# Designing a minibinder for a sunflower zinc-binding domain protein

The target is the reverse transcriptase zinc-binding domain-containing protein of Helianthus annuus.

Target sequence: MDMMCCLLCYENYDSHSHLFFECKFSSQVWHMVRQKVGMDTVQPIWGDIVDWLSARVRSKTAANLVTRIAVAATAYVIWQERNARLFKNQLRPPEVISASIFQLIRYKLMGMKLKNTAGV

Starting binder sequence: QELKINFSPEKIQKIGDKGFKKAFDVIINEEEDEDEEIEIEEEDDEELVISLLVKAVKNKKKAPELMAKLRSISGDQLSPLFAPFMVLVPKN

The two are predicted to dock like this:
């Protein structure tokens, strides 16, 4: 398989570390998400994000679950957009992608309220 | 020599969509199967990879072993898929 240019930014090779989050497109998306989930102080480097989340795995607070959901949702929706550009020739800007991520986060959080009383 | 399975872009997309949705449910429901035996019941390469990914999220003790098996099967073809699942598989 030949190395492919990143379909999100067209400025570098498609790789895991580029996609999450060295890429100009994906970094813009992550910037919008991290502000709302309290991860502004975490470097936008996959390894640092994983380490930050791992240090908090023993604390099962709603806030810690939200950050895990947000990182996972961001990675998934960016991956999904890359594949949509590859296979369906559909292009969505970073703002639309971030909105989709927040919708997914809200959907998952509403599911969690079925397990707990109202609040938070 | 280890067997390497070639995954088409469409198959990679299906693996990601199905695997990620199942992994979300595992996390939301706080499912853990630390004592569960590794079952390989799938003949379909797609379902095999999905099963291994989901089990890695469920079983943190065996997660390194399961991720290594995935890399043995796929090489670097599925590296973009590992990102969502690695964040869901806590260390220790």
């Amino acid at each position: 398989m030949d190395m492919m240019c990143c379909l999100l930014c067209y400025e570098n090779y498609d790789s895991h570390s580029h996609l999450f989050f060295e890429c100009k497109f994906s970094s813009q998306v992550w910037h919008m998400v991290r502000q709302k989930v309290g991860m502004d102080t975490v470097q936008p480097i996959w390894g640092d994000i994983v380490d930050w989340l791992s240090a908090r795995v023993r604390s099962k607070t709603a806030a810690n679950l939200v950050t895990r959901i947000a990182v996972a949702a961001t990675a998934y929706v960016i991956w999904q957009e890359r594949n949509a550009r590859l296979f369906k020739n559909q292009l969505r800007p970073p703002e639309v992608i971030s909105a989709s991520i927040f919708q997914l986060i809200r959907y998952k959080l509403m599911g969690m309220k079925l397990k707990n009383t109202a609040g938070v | 020599q280890e067997l390497k399975i070639n995954f088409s872009p469409e198959k990679i997309q299906k693996i990601g969509d199905k695997g990620f949705k199942k992994a979300f449910d595992v996390i939301i429901n706080e499912e853990e199967d630390e004592d569960e035996e590794i079952e390989i019941e799938e003949e379909d390469d797609e379902e095999l990879v999905i099963s291994l990914l989901v089990k890695a999220v469920k079983n943190k003790k065996k997660a390194p072993e399961l991720m290594a098996k995935l890399r043995s099967i796929s090489g670097d073809q599925l590296s973009p898929l590992f990102a969502p699942f690695m964040v869901l598989v806590p260390k220790n």

All structures and binding effects here are computed rather than measured, and may be mistaken.

## Helix 1 and the adjoining loop

The starting binder is the first parent, meaning the best design so far. Its I27, in helix 1, grazes target L65, while E30 in the following loop has no steady partner. What do I27R and E30H together do to predicted affinity? They lower it. The variant cannot be placed reliably on the target, and such slight original contacts do not explain why.

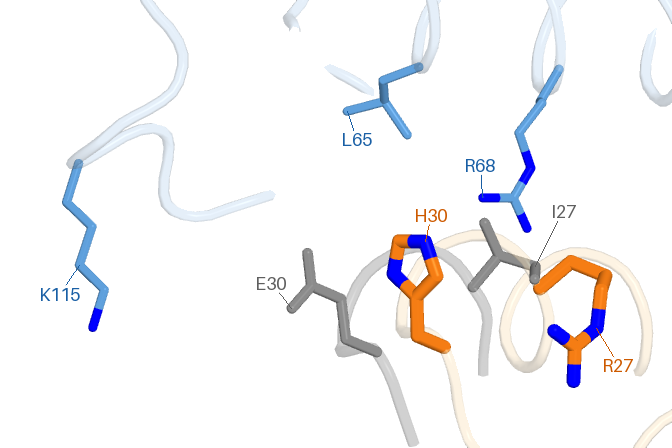
I27R and E30H near target L65, R68 and K115, with old side chains in gray, new ones in orange and target residues in blue. Each close-up shows one of several predicted models, with close polar atoms joined by dashes; some don't hold up in repeat predictions, and the text doesn't count them.

Binder P9 rests against target F87, and I27 only brushes target L65. Are P9M and I27A expected to increase affinity? No, a decrease is expected, and no dependable binding pose emerges. Flexible methionine may replace proline's compact ring poorly, though the mutation at 27 could also be responsible.

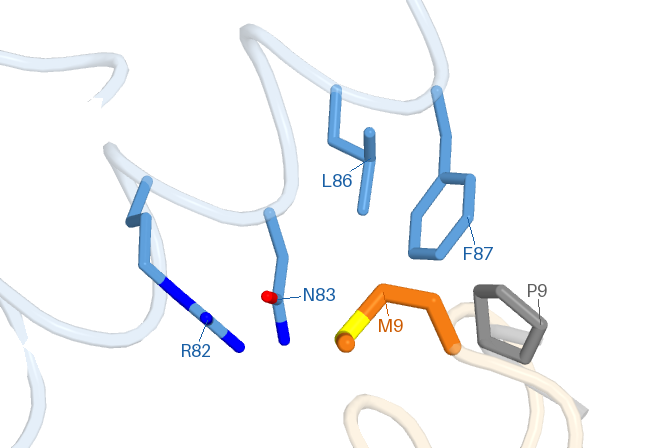
P9M overlaid on the parent's pose, beside target R82, N83, L86 and F87.

Binder G16 lightly touches target Y76 and W79, while F24 lies against target A72, A73, L104 and K108. Is the predicted effect of G16S with F24A positive, negative or null? Negative, and the binding pose becomes uncertain. Alanine probably leaves a hydrophobic patch uncovered, but the serine's share is unknown.

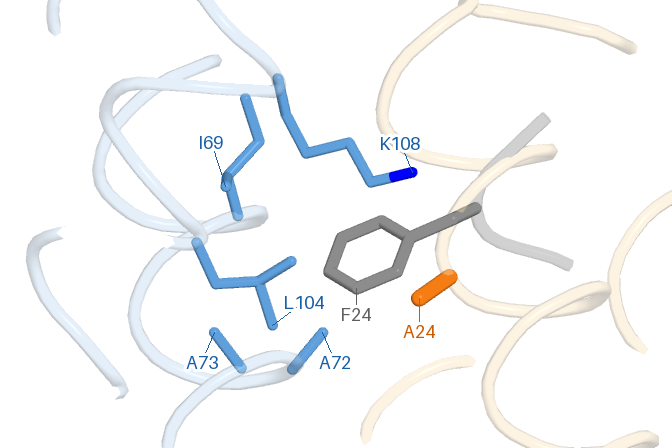
F24A among target I69, A72, A73, L104 and K108.

## Helix 4, the tail and their partners in helix 1

Binder V87, in helix 4, contacts target W46, V71 and A72, and I27 sits at the edge of target L65. Would the I27Q, V87P variant be predicted to bind better or worse than the parent? Worse, with no trustworthy placement on the target. Proline lacks the backbone NH that a helix uses for hydrogen bonding, so distortion is plausible, although neither mutation is tested alone.

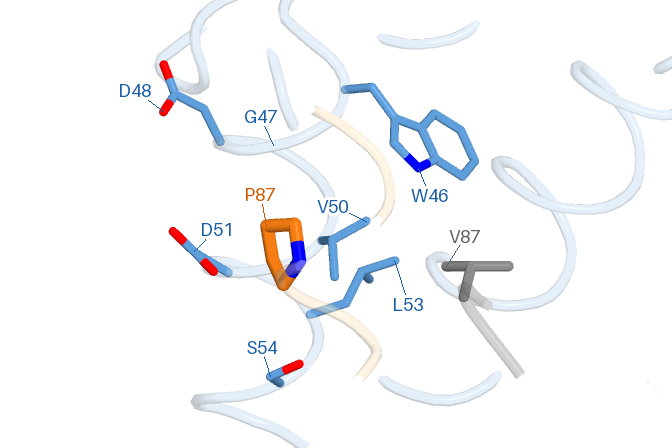
V87P overlaid on the parent's pose, with target W46, G47, D48, V50, D51, L53 and S54.

The binder's F20 leans on target Y76, and its A83 meets target H16, W46 and the target's own F20. Is the target predicted to be bound less tightly after F20M and A83G? Yes, less tightly, and the model finds no convincing pose. Giving up an aromatic ring in one helix and a methyl group in the other may thin the packing on both.

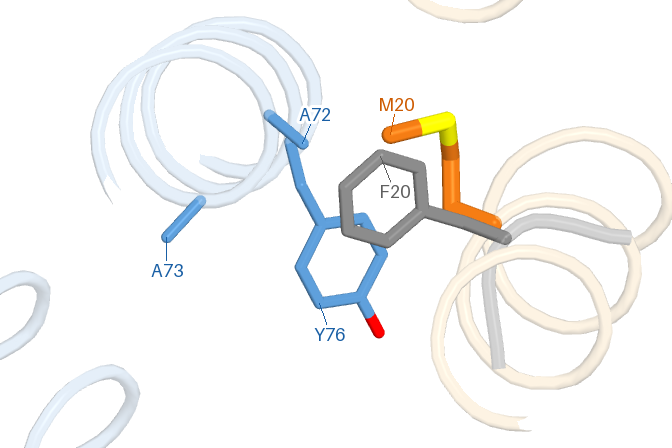
F20M beside target A72, A73 and Y76.

Binder P80 skims target L19, F20, W79 and R82, and K91 in the tail skims target D51 and S54. Binder L88 contacts target A72 and makes a backbone hydrogen bond with R68. If the binder carried P80Q, L88I and K91I, would its modelled binding get stronger? No, it would weaken, leaving the pose unresolved. Isoleucine branches nearer the backbone than leucine and may fit poorly at 88, but any of these mutations could contribute.

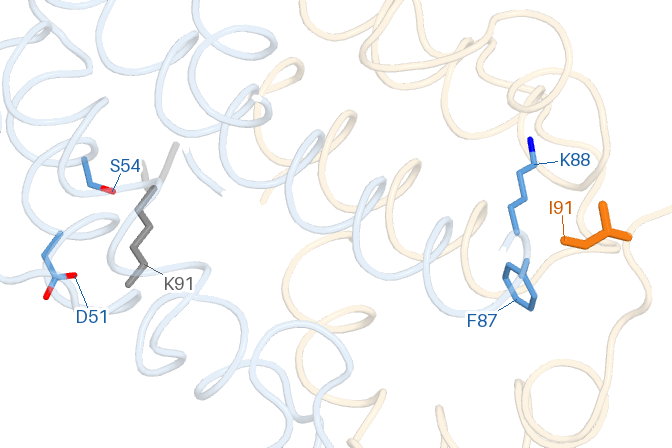
K91I overlaid on the parent's pose, with target D51, S54, F87 and K88.

Binder K91 makes only glancing contact with target D51 and S54. What does K91P alone do to predicted affinity? Nothing meaningful; it holds about steady, and the parent stays. The proline settles against target S54, which suggests that the lysine's charge matters little here.

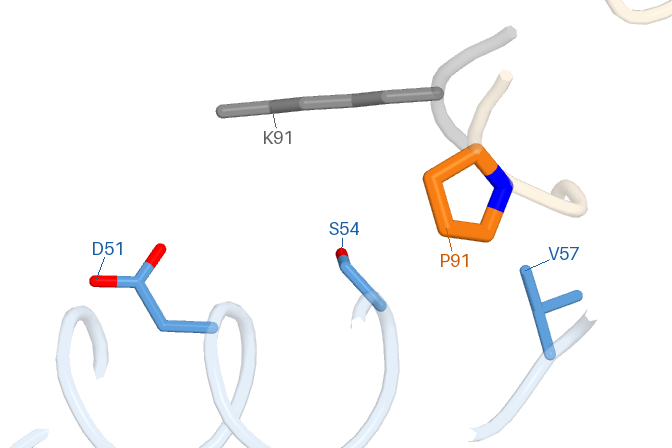
K91P near target D51, S54 and V57.

Binder P80 lies at the fringe of target L19, F20, W79 and R82. Is P80E expected to increase affinity? No, a decrease is expected, and the complex is no longer modelled with confidence. A carboxylate may be unwelcome among these mostly nonpolar neighbours, or proline may help shape helix 4. Both ideas also fit the earlier variant containing P80Q.

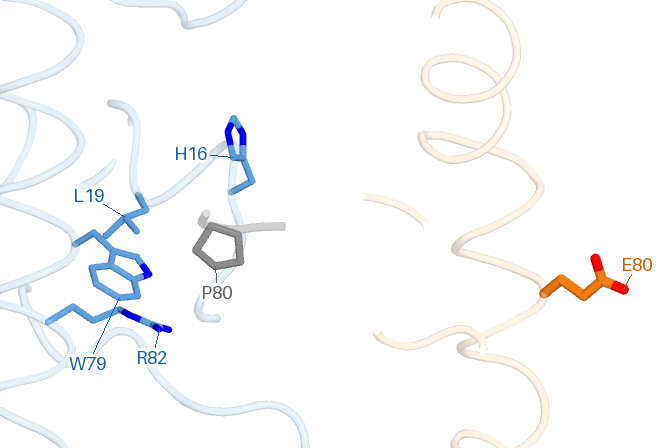
P80E overlaid on the parent's pose, with target H16, L19, W79 and R82.

In helix 4, binder A83 touches target H16, F20 and W46, P84 touches A75, and V87 touches W46, V71 and A72. Is the predicted effect of A83S, P84I and V87L positive, negative or null? Strongly positive, and this variant becomes the parent.

Binder S83 hydrogen-bonds to target H16 while staying against H16 and W46. Binder I84 reaches target F20, A75, Y76 and W79, and L87 keeps the valine's partners. In helix 1, binder I12 now meets target W79. Fuller packing of an aromatic surface plus a new polar bond is a likely explanation, though the credit belongs to the mutations as a set.

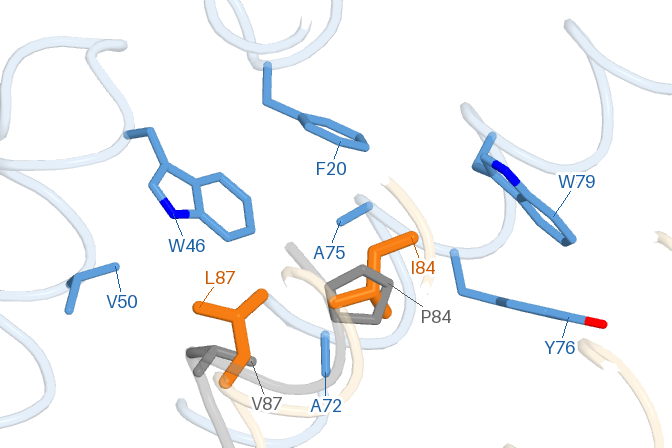
V87L and P84I among target F20, W46, V50, A72, A75, Y76 and W79.

## Around the hydrogen bonds to target Y76, Q80 and R68

Binder D17 hydrogen-bonds to target Y76 and Q80, with a backbone bond to Y76 as well. Would the D17P variant be predicted to bind better or worse than the parent? Far worse, and it has no reliable pose. Proline removes the carboxylate that accepts hydrogen bonds and probably disturbs helix 1 too.

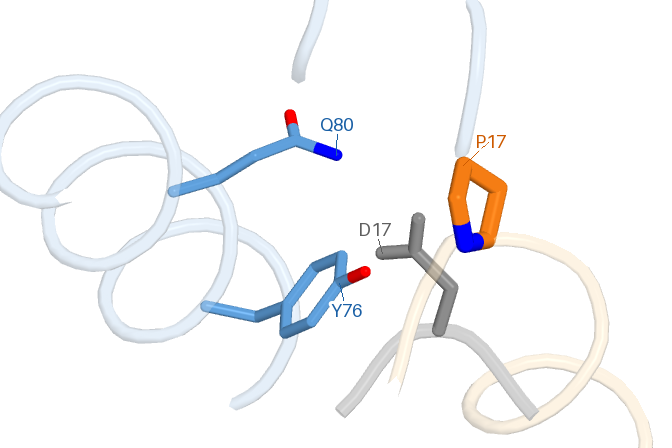
D17P overlaid on the parent's pose, beside target Y76 and Q80.

Neither binder L78, in helix 4, nor V89, in the tail, has a lasting contact with the target. Is the target predicted to be bound less tightly after L78F and V89Q? No, more tightly, and both mutations carry forward in the new parent. Binder F78 still has no steady partner, but Q89 makes a backbone hydrogen bond with target R68, and binder L81 gains contact with target Y76. The pair may help seat helix 4 and the tail, since a backbone bond need not depend on glutamine's side chain.

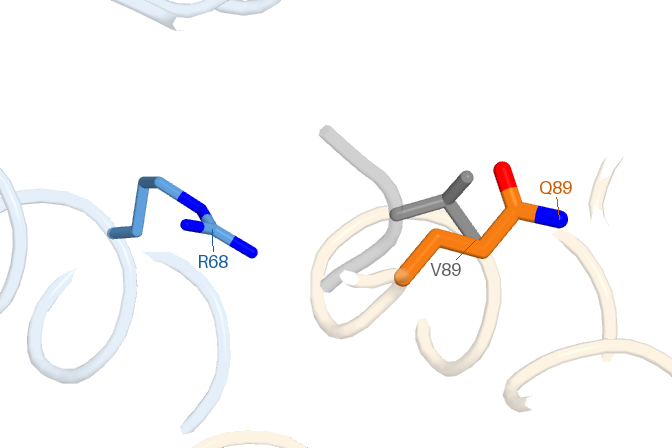
V89Q beside target R68.

Binder I84 covers target F20, A75, Y76 and W79, and Q89 has its backbone bond with target R68. If the binder carried I84G and Q89V, would its modelled binding get stronger? No, it would weaken greatly. The pose shifts, leaving G84 with a backbone hydrogen bond to target W79 and V89 just grazing target H16. Binder F20 and L87 both lose target A72. Lost hydrophobic bulk at 84 and the lost bond at 89 may both play a part.

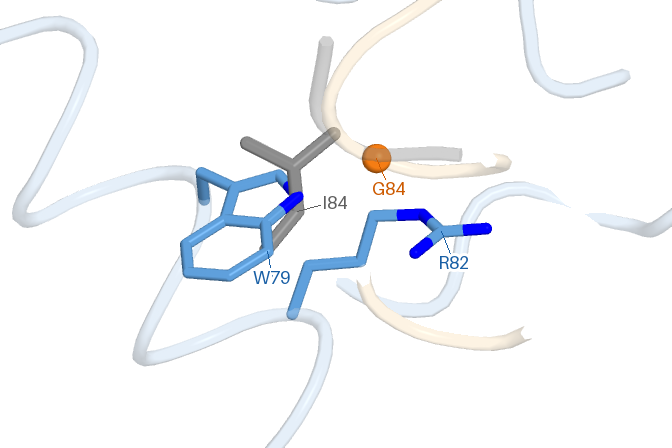
I84G with target W79 and R82, the parent binder overlaid on the new pose.

## The face along target I69, A72 and Y76

Binder F20 sits against target A72 and Y76, while N29 brushes target K115. What do F20L and N29A do to predicted affinity? They lower it sharply. Binder L20 keeps only Y76, A29 has no steady contact, and I84 picks up target A72. Farther off, binder P9 and Q13 lose their hydrogen bonds to target N83, and E10 loses target F87. The smaller side chain at 20 may reseat helix 1, though N29A cannot be ruled out.

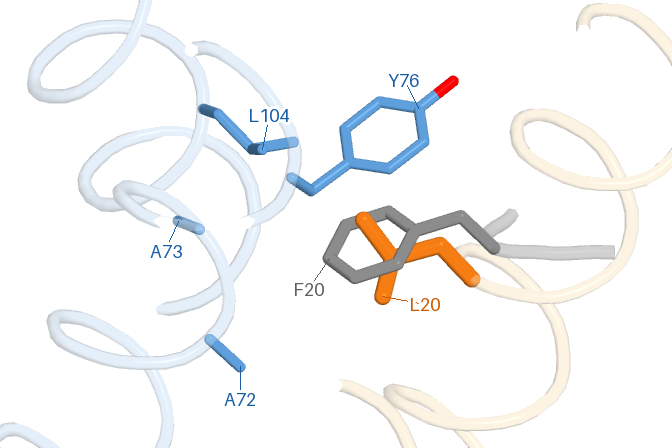
F20L near target A72, A73, Y76 and L104.

Binder E10 lies against target F87, and L88 against target A72. Are E10Q and L88V expected to increase affinity? No, a large decrease is expected. Binder Q10 keeps F87, while V88 trades the A72 contact for a backbone hydrogen bond with target R68. The bonds from binder P9 and Q13 to target N83 disappear, as does the contact of binder L81 with target Y76. Valine, branched like the earlier isoleucine, may fit poorly at 88, but the lost charge at 10 could matter too.

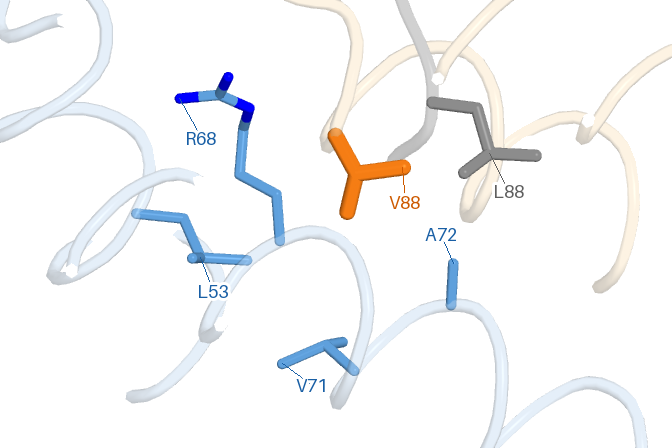
L88V among target L53, R68, V71 and A72.

The ring of binder F20 contacts target A72 and Y76. Is the predicted effect of F20Y positive, negative or null? Strongly negative. The pose shifts, and Y20 hydrogen-bonds to target H16 while lying against target H16, F20, A75, Y76 and W79.

Binder F24, I28 and P80 gain contacts with target A72, I69 and H16, respectively. However, binder P9 loses target N83 and L86, and Q13 loses its packing against target Q80. The added hydroxyl probably does not fit the original nonpolar site, and new contacts in a displaced pose need not repay those lost.

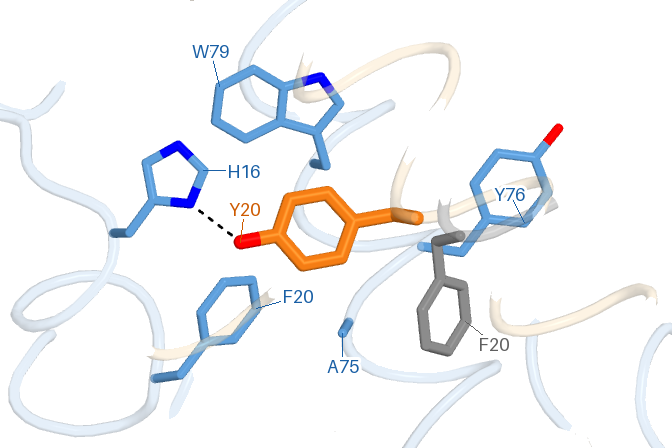
F20Y with target H16, F20, A75, Y76 and W79, the parent binder overlaid on the new pose.

Binder I12 rests on target W79, G16 skims target Y76 and W79, and D17 hydrogen-bonds to target Y76 and Q80. Would the I12D, G16P, D17A variant be predicted to bind better or worse than the parent? Far worse, with no credible pose. Each mutation has a possible cost: a charge against tryptophan, a proline inside a helix, and the loss of side-chain hydrogen bonds.

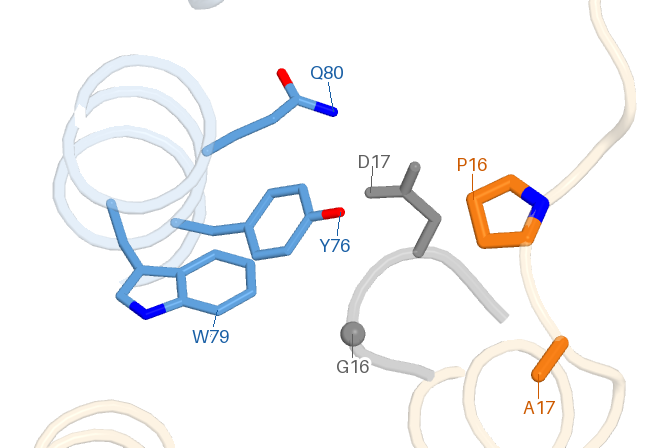
D17A and G16P overlaid on the parent's pose, with target Y76, W79 and Q80.

In this parent, binder I27 contacts target L65, R68 and I69, N29 grazes K115, and K91 touches V57. Is the target predicted to be bound less tightly after I27R, N29W and K91V? Yes, much less tightly, and the binder's placement is uncertain. Arginine at 27 would put a positive charge on a nonpolar patch beside target R68, which may be unfavorable, but the other mutations cloud the cause.

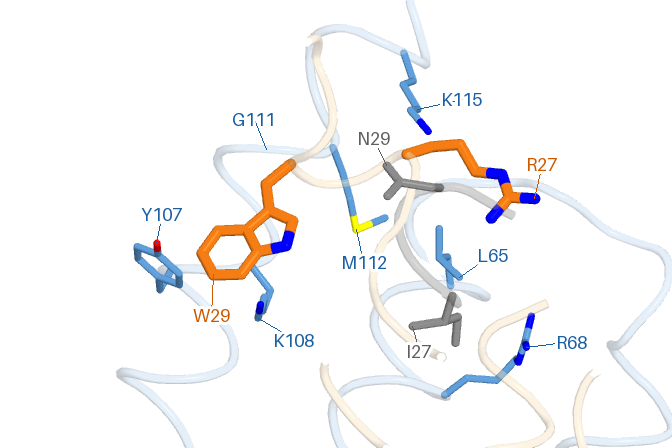
N29W and I27R overlaid on the parent's pose, with target L65, R68, Y107, K108, G111, M112 and K115.

Binder F24 now lies against target I69, L104 and K108. If the binder carried F24L, would its modelled binding get stronger? Yes, and this variant becomes the parent. Leucine keeps the same partners. Binder F20 gains target A73, I28 gains I69, and L88 regains its backbone hydrogen bond with R68, although S83 loses its packing against H16. A somewhat smaller hydrophobic side chain may let helix 1 settle closer, whereas the earlier alanine may have been too small.

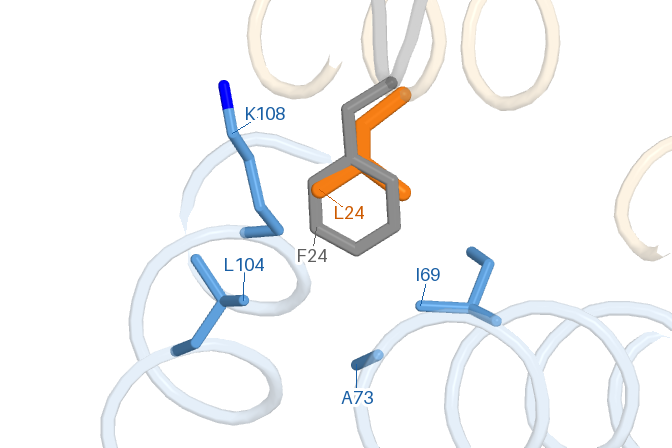
F24L among target I69, A73, L104 and K108.

Binder F20 covers target A72, A73 and Y76, and L24 meets target I69, L104 and K108. What do F20K and L24M do to predicted affinity? They lower it greatly, and no pose can be trusted. Burying lysine's charge on this nonpolar surface is probably costly, while methionine's effect cannot be separated out.

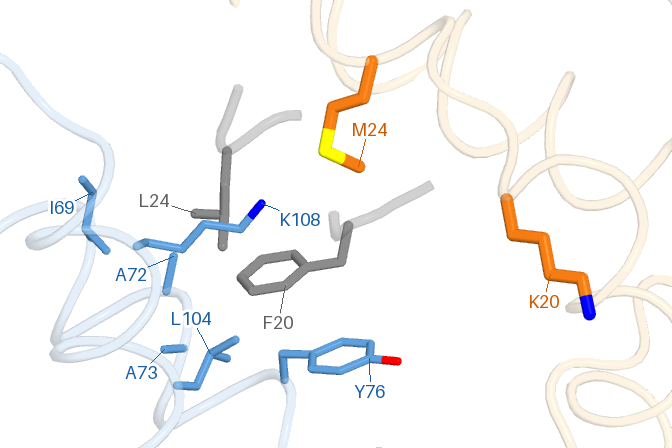
F20K and L24M overlaid on the parent's pose, with target I69, A72, A73, Y76, L104 and K108.

## What this target wants from a binder

The best design carries F24L, L78F, A83S, P84I, V87L and V89Q. It is predicted to bind far better than the start, with a confidently modelled interface.

Final binder sequence: QELKINFSPEKIQKIGDKGFKKALDVIINEEEDEDEEIEIEEEDDEELVISLLVKAVKNKKKAPELMAKLRSISGDQFSPLFSIFMLLQPKN

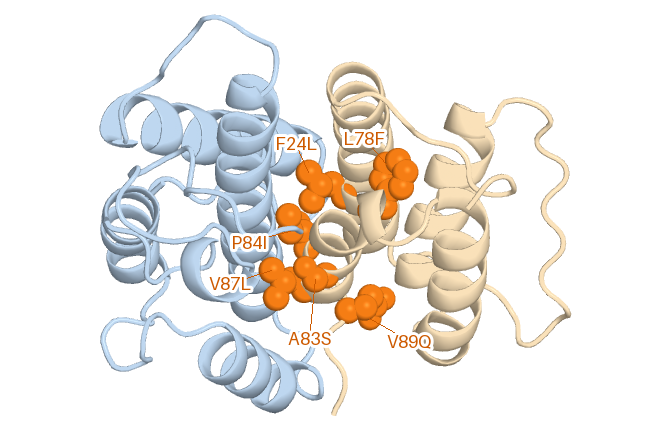
The whole final complex, with the target pale blue, the binder pale orange and side chains that differ from the start as orange spheres.

In binder helix 1, the predictions favor phenylalanine at 20, against target A72, A73 and Y76, and leucine at 24, against target I69, L104 and K108. Polar contacts flank these nonpolar residues: binder D17 bonds to target Y76 and Q80, Q13 to Q80 and N83, and D25 forms a salt bridge with K108. Binder P9 and I12 cover target F87 and W79 at one end, and I28 meets target I69 and M112 at the other. Positions 13, 25 and 28 are never mutated, so only their contacts support them.

In helix 4, the predictions favor a small hydrogen-bonding serine at 83, facing target H16, together with aliphatic bulk at 84 and 87 for the surface around target W46, Y76 and W79. They also favor keeping binder P80 and L88, the latter against target I69 and A72. The pair F78 and Q89 helps in the models, although neither holds a steady target contact in the final complex. Tail position 91 tolerates proline in the starting design.

The clearest things to avoid, each predicted to hurt on its own, are proline at binder position 17, tyrosine at 20 and glutamate at 80. Combined mutations also argue, less firmly, against stripping the side chains at 24 or 84, shortening or rebranching L88, and putting charge on the nonpolar contacts at 12, 20 or 27.